Antibody changes at the surface of a glyoxalase-like domain protein

The target was a glyoxalase-like domain protein from Microbacterium: MASLVTALDHLQLSVARLDEAVAWYTDVLGFRLLTNYGAYAMLRLEPGLDVMLWEAVDHTPVQVAVDGETKPIFFLKTESFDQLAARLEQEQVRVAGIEDLGFARFLKFYDPSDNFLGAIEFAQDPSAA

The starting antibody Fv, with heavy (HC) and light (LC) chains each numbered sequentially, was: VH: EVQLQQSGAELVKAGASVKLSCPASGLTYTDHVSHWVKQRPEQGLEWIGRILMSTGSTKFDPKFQGKATITADTSSNTAYLQLSSLTSEDTAVYYCARLLFRDVEYWGQGTTLTVSS VL: DIQMTQSSSSFSVSLGDRVTITCKATEDIKENLAWYQQKPGSAPRLLISGASTLQTGVPSRFSGSGSGKDYTLSITSLQTEDVATYYCQQKLKSPWTFGGGTKLEIK

Structure prediction before any mutation:
Amino acid sequence: MASLVTALDHLQLSVARLDEAVAWYTDVLGFRLLTNYGAYAMLRLEPGLDVMLWEAVDHTPVQVAVDGETKPIFFLKTESFDQLAARLEQEQVRVAGIEDLGFARFLKFYDPSDNFLGAIEFAQDPSAA
Amino acid sequence: EVQLQQSGAELVKAGASVKLSCPASGLTYTDHVSHWVKQRPEQGLEWIGRILMSTGSTKFDPKFQGKATITADTSSNTAYLQLSSLTSEDTAVYYCARLLFRDVEYWGQGTTLTVSS
Amino acid sequence: DIQMTQSSSSFSVSLGDRVTITCKATEDIKENLAWYQQKPGSAPRLLISGASTLQTGVPSRFSGSGSGKDYTLSITSLQTEDVATYYCQQKLKSPWTFGGGTKLEIK
């Protein structure tokens, strides 16, 4: 049976300054600008993630609240954790934390509008060996 | 069917103001951006500014700061361009465009403005 | 502000010609370039977005290419309906400037 929904078409975030956010997402995280509409822009991270950024004067940063703890709104996969962490430091990105849980490493950080994001790198699976 | 039927041609004296309208029919969705574009015969196309229809947020080319005001009426899905202190340099065709999602966009037919001395 | 220059204001062309229209930006626009076609008495029509993405309903004889500051619109096998003025526009950042236009005329 086919599902009634077939894919995640895109995510949406608000940002305080669109041109600055577009530059940051493209230059730092490697998204590609698909279309800038003037008050919002669509970006793509290959493969298969589209993110719409909305410029908002009253922007409120997003995060997940769980029992008094805050968590990133979503996680981006990386195969280059150390290089990403170094790039974030180079760009003076605010980093909330780095955690190594053995099965994966987690990097938690904020975009220029204080949206809370994460990146994850899975360890090579020893059981596959 | 989405249509942008811009207001009719205007003949206005220098020094006055004019307000051009761009109502959209066949479209009730307001989370999209209206752009205004000026075209003088010898100057080509010039981007004036844009408005997010749902919130009224605007941005302008600095050349049009103080000259142009863009507003929106969400209940009628109409964008407006007001031009003040008209001079002969304002004689042009003015287009509105609605940029919706991905590459979906609609253009109005243009409004001819003639500024007389 | 980013300025867009189309070096040729007009071309005299023959049916069936291959036509190439260029557009230069004053800074890297990262392929955020649109091409518009405008026929006399009509509003502009979007042909190509993102430097190379052909819009639905636009004939395949149109193509766009380029990167950085230099962009090209190509028309292979020119048809009578292609007689128009062609504008580039950068959409990287405000203000979203247009090129001066290139008019095609049948010889």

All structures and binding outcomes here are a model's in silico predictions, not measurements.

The first round put glycine in place of HC Leu100 and arginine in place of LC Lys93. Predicted affinity rose sharply, and both changes were kept. Glycine lost leucine's backbone hydrogen bond to target Tyr40, but HC Asp31 gained one and packed against target Trp54, while HC Leu52 also reached Tyr40. Arginine rested against target Asp19, which lysine had only grazed. Nearby, HC Arg102 lost both a repulsive approach to target Arg44 and a salt bridge to target Asp50. A more flexible loop may have let the interface resettle, though neither change was tested alone.

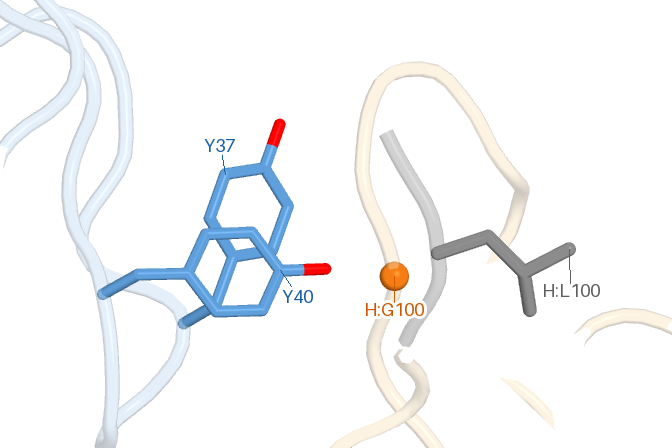
Glycine (orange) in place of HC Leu100 (gray), with target Tyr37 and Tyr40 in blue. Dashes in these pictures mark polar contacts in a single prediction; the discussion ignores those that don't recur across predictions.

Next, threonine in place of LC Ser94 was predicted to improve binding and was carried forward. Both residues made backbone and side-chain hydrogen bonds with target Asp19, so the contacts did not explain the gain.

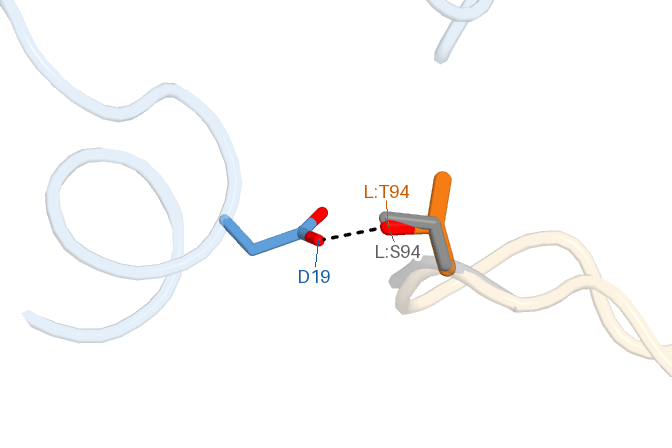
Threonine in place of LC Ser94, beside target Asp19.

The third round paired serine in place of HC Asp31 with asparagine in place of HC Leu52, for a large predicted loss. Aspartate had made a backbone hydrogen bond to target Tyr40 and leaned on Trp54, while leucine had covered target Ala39, Tyr40 and Trp54. Their replacements scarcely reached this patch. Small polar side chains probably covered its aromatic rings poorly, but the two effects could not be separated. Both changes were dropped.

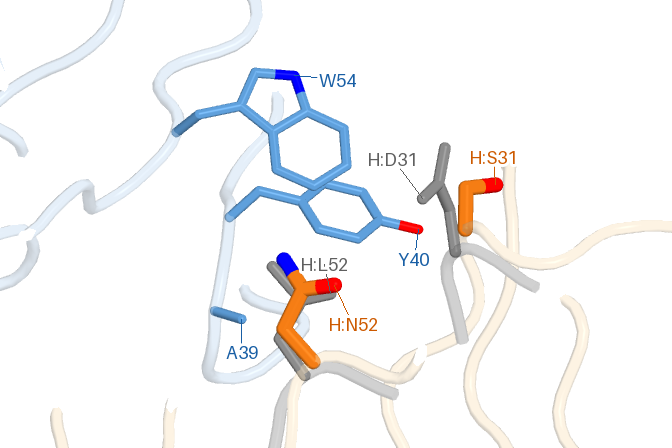
Asparagine in place of HC Leu52 and serine in place of HC Asp31, with target Ala39, Tyr40 and Trp54.

With proline in place of HC Arg102, predicted affinity rose, and this became the best design so far. Arginine's salt bridge to target Asp9 gave way to a backbone hydrogen bond to target Tyr37. Elsewhere, LC Thr94 settled against target Asp19, and HC Phe101 lost its packing with target His10. Proline restricts the backbone, and may have held the loop in a shape worth more than the charge pair.

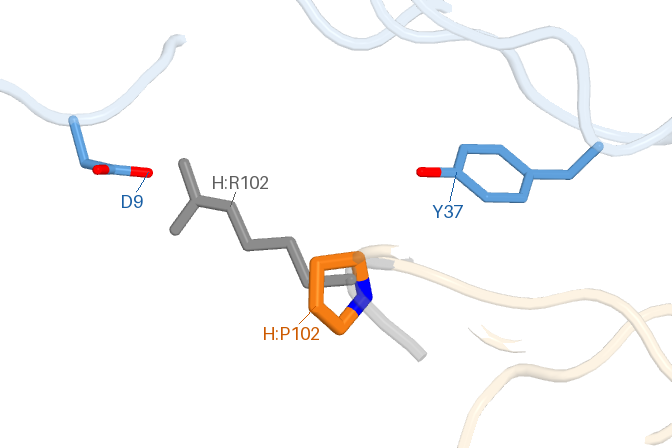
Proline in place of HC Arg102, with target Asp9 and Tyr37.

Tyrosine in place of HC Arg50 left predicted affinity about level, so arginine stayed. Both lay against target Gly38 and Ala39 and hydrogen-bonded to the Gly38 backbone. Tyrosine replaced the salt bridge to target Glu55 with a hydrogen bond, suggesting that reach and a donor group mattered more here than charge.

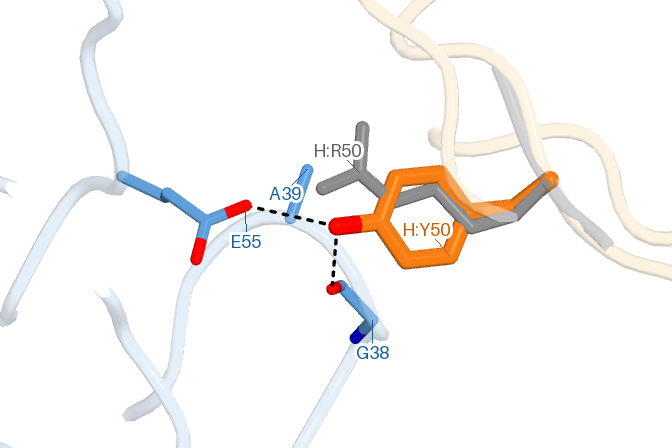
Tyrosine in place of HC Arg50, with target Gly38, Ala39 and Glu55.

In round six, isoleucine in place of HC Pro102 was predicted to impair binding, and proline was retained. Isoleucine lost the backbone hydrogen bond to target Tyr37 and found no lasting contact of its own. Its neighbor HC Phe101 regained target His10 but stopped packing against Tyr40. This fitted the idea that proline contributed loop shape more than hydrophobic surface.

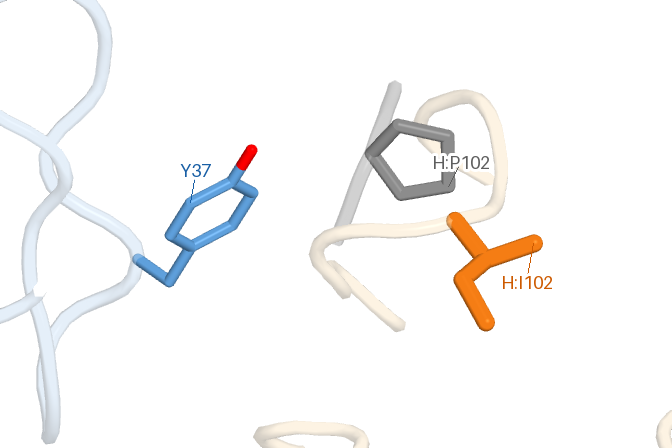
Isoleucine in place of HC Pro102, near target Tyr37.

Arginine in place of HC Phe101, together with serine in place of LC Leu92, gave a predicted loss and was discarded. Arginine kept phenylalanine's contacts with target Tyr37, Tyr40 and Met52 and added a salt bridge to Asp9, but lost Met42. Serine, like leucine, only skimmed the target. HC Asp103 gained a hydrogen bond to target Thr35, while HC Lys59 lost its salt bridge to target Asp19. A charged group may have suited the methionine patch less well than a ring, although serine could also have contributed.

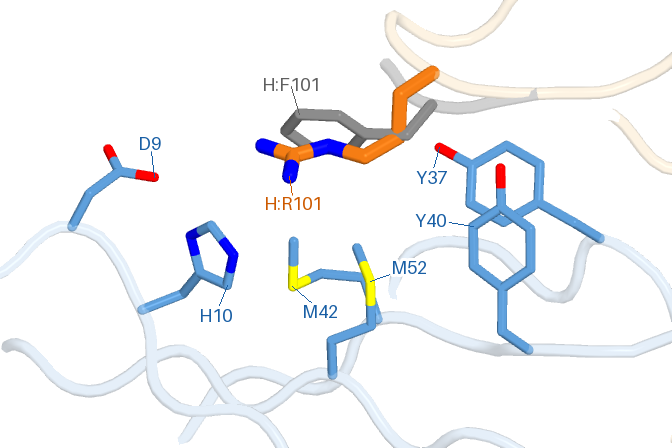
Arginine in place of HC Phe101, with target Asp9, Tyr37, Tyr40, Met42 and Met52.

Isoleucine in place of LC Leu92 made little difference to predicted binding and was not adopted. Both isomers brushed target Asp19, Val22, Leu33 and Asn36, probably too loosely for their branching to matter.

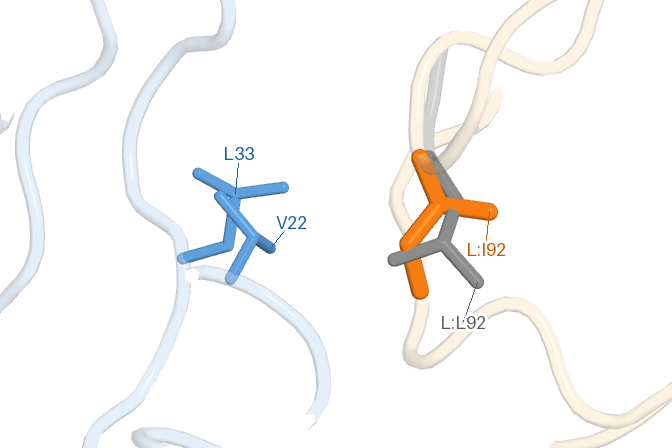
Isoleucine in place of LC Leu92, near target Val22 and Leu33.

Round nine put glutamine in place of HC His35, and predicted affinity fell steeply. Histidine had hydrogen-bonded to the backbone of target Tyr37, whereas glutamine held no stable contact. HC Leu99 also lost its packing against that tyrosine, and target Asp19 lost its salt bridge with HC Lys59 and its packing with LC Thr94. Glutamine can form similar hydrogen bonds, so the rigid ring probably supplied the required geometry. Histidine stayed.

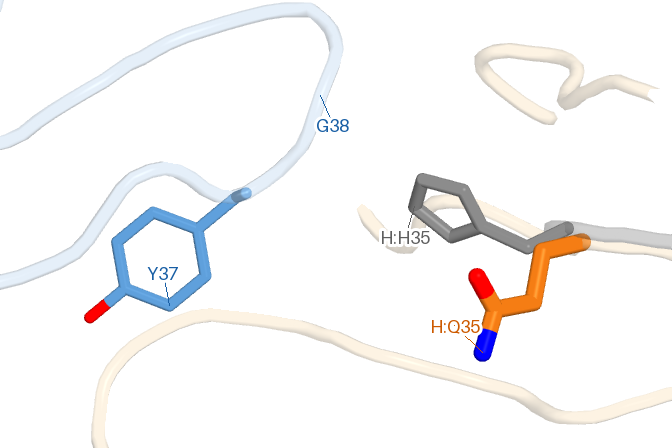
Glutamine in place of HC His35, with target Tyr37 and Gly38.

Glutamine in place of HC Gly100 and alanine in place of HC Phe101 were together predicted to impair binding, and neither was kept. Position 100 remained at the fringe of target Tyr37 and Tyr40. Alanine preserved contact with target Tyr37 and the backbone hydrogen bond to Tyr40, but gave up the ring's packing against Tyr40, Met42 and Met52. HC Leu52 also slipped off target Tyr40. Lost hydrophobic contact was a plausible cause, though replacing glycine may have added to it.

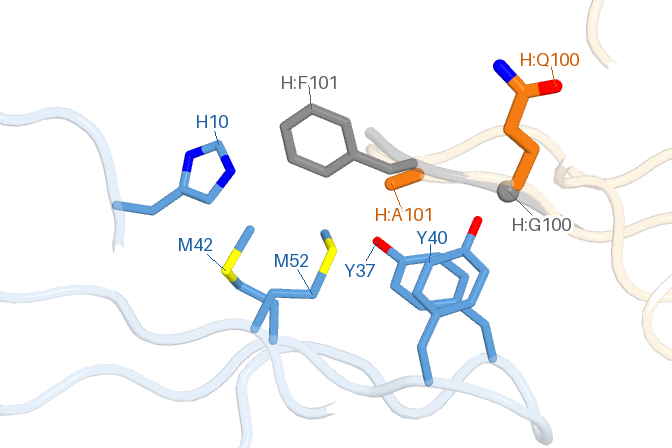
Alanine in place of HC Phe101 and glutamine in place of HC Gly100, with target Tyr37, Tyr40, Met42 and Met52.

With tryptophan in place of HC Phe101, predicted affinity was essentially unchanged, and phenylalanine remained. The larger ring kept every contact and also reached target His10. The site apparently accepted either aromatic residue, with no clear reward for the extra reach.

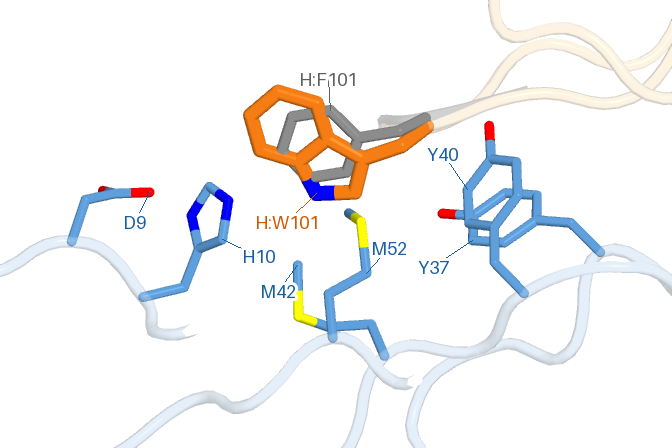
Tryptophan in place of HC Phe101, with target His10, Tyr37, Tyr40, Met42 and Met52.

Tryptophan in place of HC Val33 brought a large predicted loss and was rejected. Valine had nestled against target Tyr37, Ala39 and Tyr40. The variant could not be placed reliably on the target, so its contacts were unknown. The bulky indole may simply not have fitted.

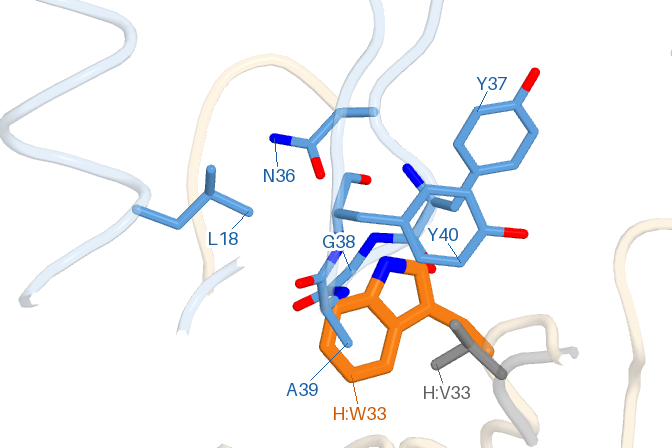
Tryptophan in place of HC Val33, overlaid on the earlier design's pose, with target Tyr37, Ala39 and Tyr40.

Round thirteen combined phenylalanine in place of HC Leu52 with tyrosine in place of LC Arg93. Predicted affinity fell, and the pair was set aside. Phenylalanine met target Ala39, Tyr40 and Trp54 as leucine had, while tyrosine kept contact with target Asp19 and added Ala23. These contacts did not account for the result. Losing a positive charge beside that aspartate was one possible cause, but neither change was isolated.

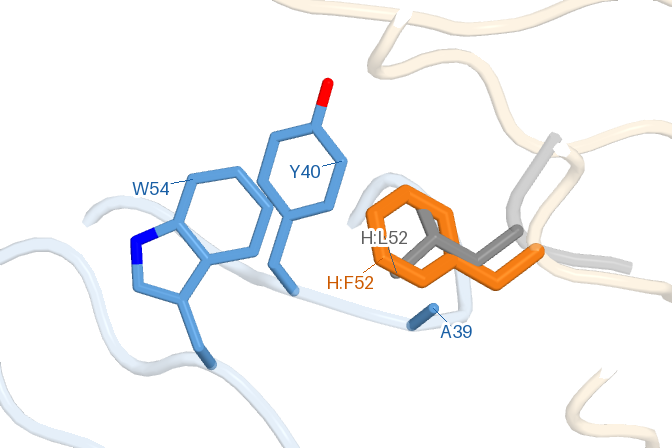
Phenylalanine in place of HC Leu52, with target Ala39, Tyr40 and Trp54.

Arginine in place of HC Lys59 was predicted to be roughly neutral, leaving the best design so far as it was. Lysine had formed salt bridges with target Asp19 and Glu55. Arginine kept only the latter and came near the like charge of target Arg17, which suggested that the Asp19 bridge was dispensable.

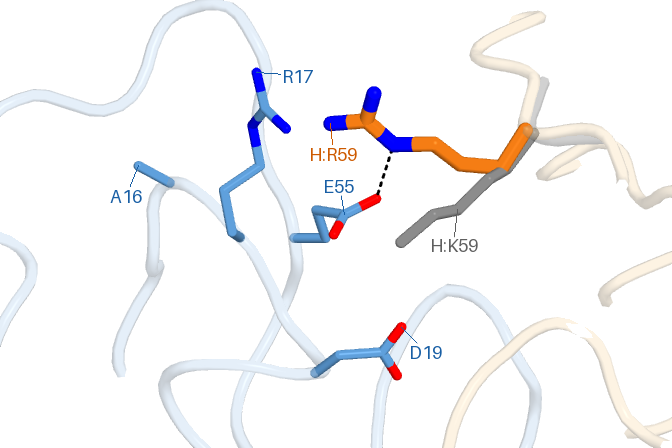
Arginine in place of HC Lys59, with target Arg17, Asp19 and Glu55.

The best design overall carried HC Gly100, HC Pro102, LC Arg93 and LC Thr94. It showed a large predicted gain over the start, with a confidently modelled interface.

Its sequence was: VH: EVQLQQSGAELVKAGASVKLSCPASGLTYTDHVSHWVKQRPEQGLEWIGRILMSTGSTKFDPKFQGKATITADTSSNTAYLQLSSLTSEDTAVYYCARLGFPDVEYWGQGTTLTVSS VL: DIQMTQSSSSFSVSLGDRVTITCKATEDIKENLAWYQQKPGSAPRLLISGASTLQTGVPSRFSGSGSGKDYTLSITSLQTEDVATYYCQQKLRTPWTFGGGTKLEIK

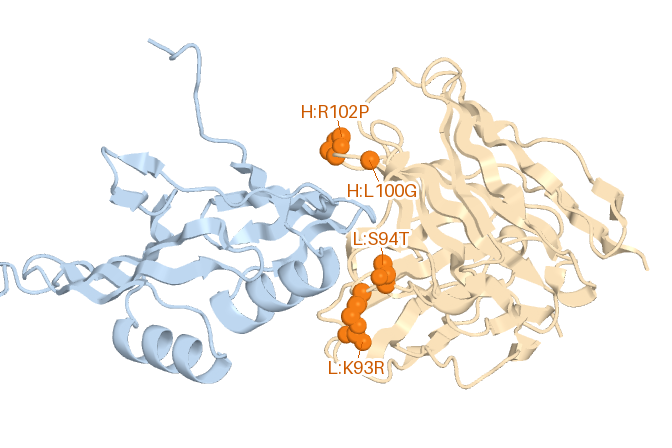
The final complex, with the target pale blue, the binder pale orange and the changed side chains as orange spheres.

The predictions favored a binder fitted closely around target Tyr37 to Tyr40. That meant a compact side chain at HC 33, histidine at HC 35, and a long hydrogen-bond donor, arginine or tyrosine, at HC 50. HC Asp31 and Leu52 covered target Tyr40 and Trp54. An aromatic ring at HC 101 suited target Met42 and Met52, in a loop with glycine before it and proline after. LC Arg93 and Thr94 engaged target Asp19, while LC 92 and HC 59 tolerated conservative swaps. The predictions argued most strongly against great bulk at HC 33, glutamine at HC 35, and small polar residues at HC 31 and 52 together. They also disfavored isoleucine at HC 102, both paired changes that removed the HC 101 ring, and aromatics introduced jointly at HC 52 and LC 93.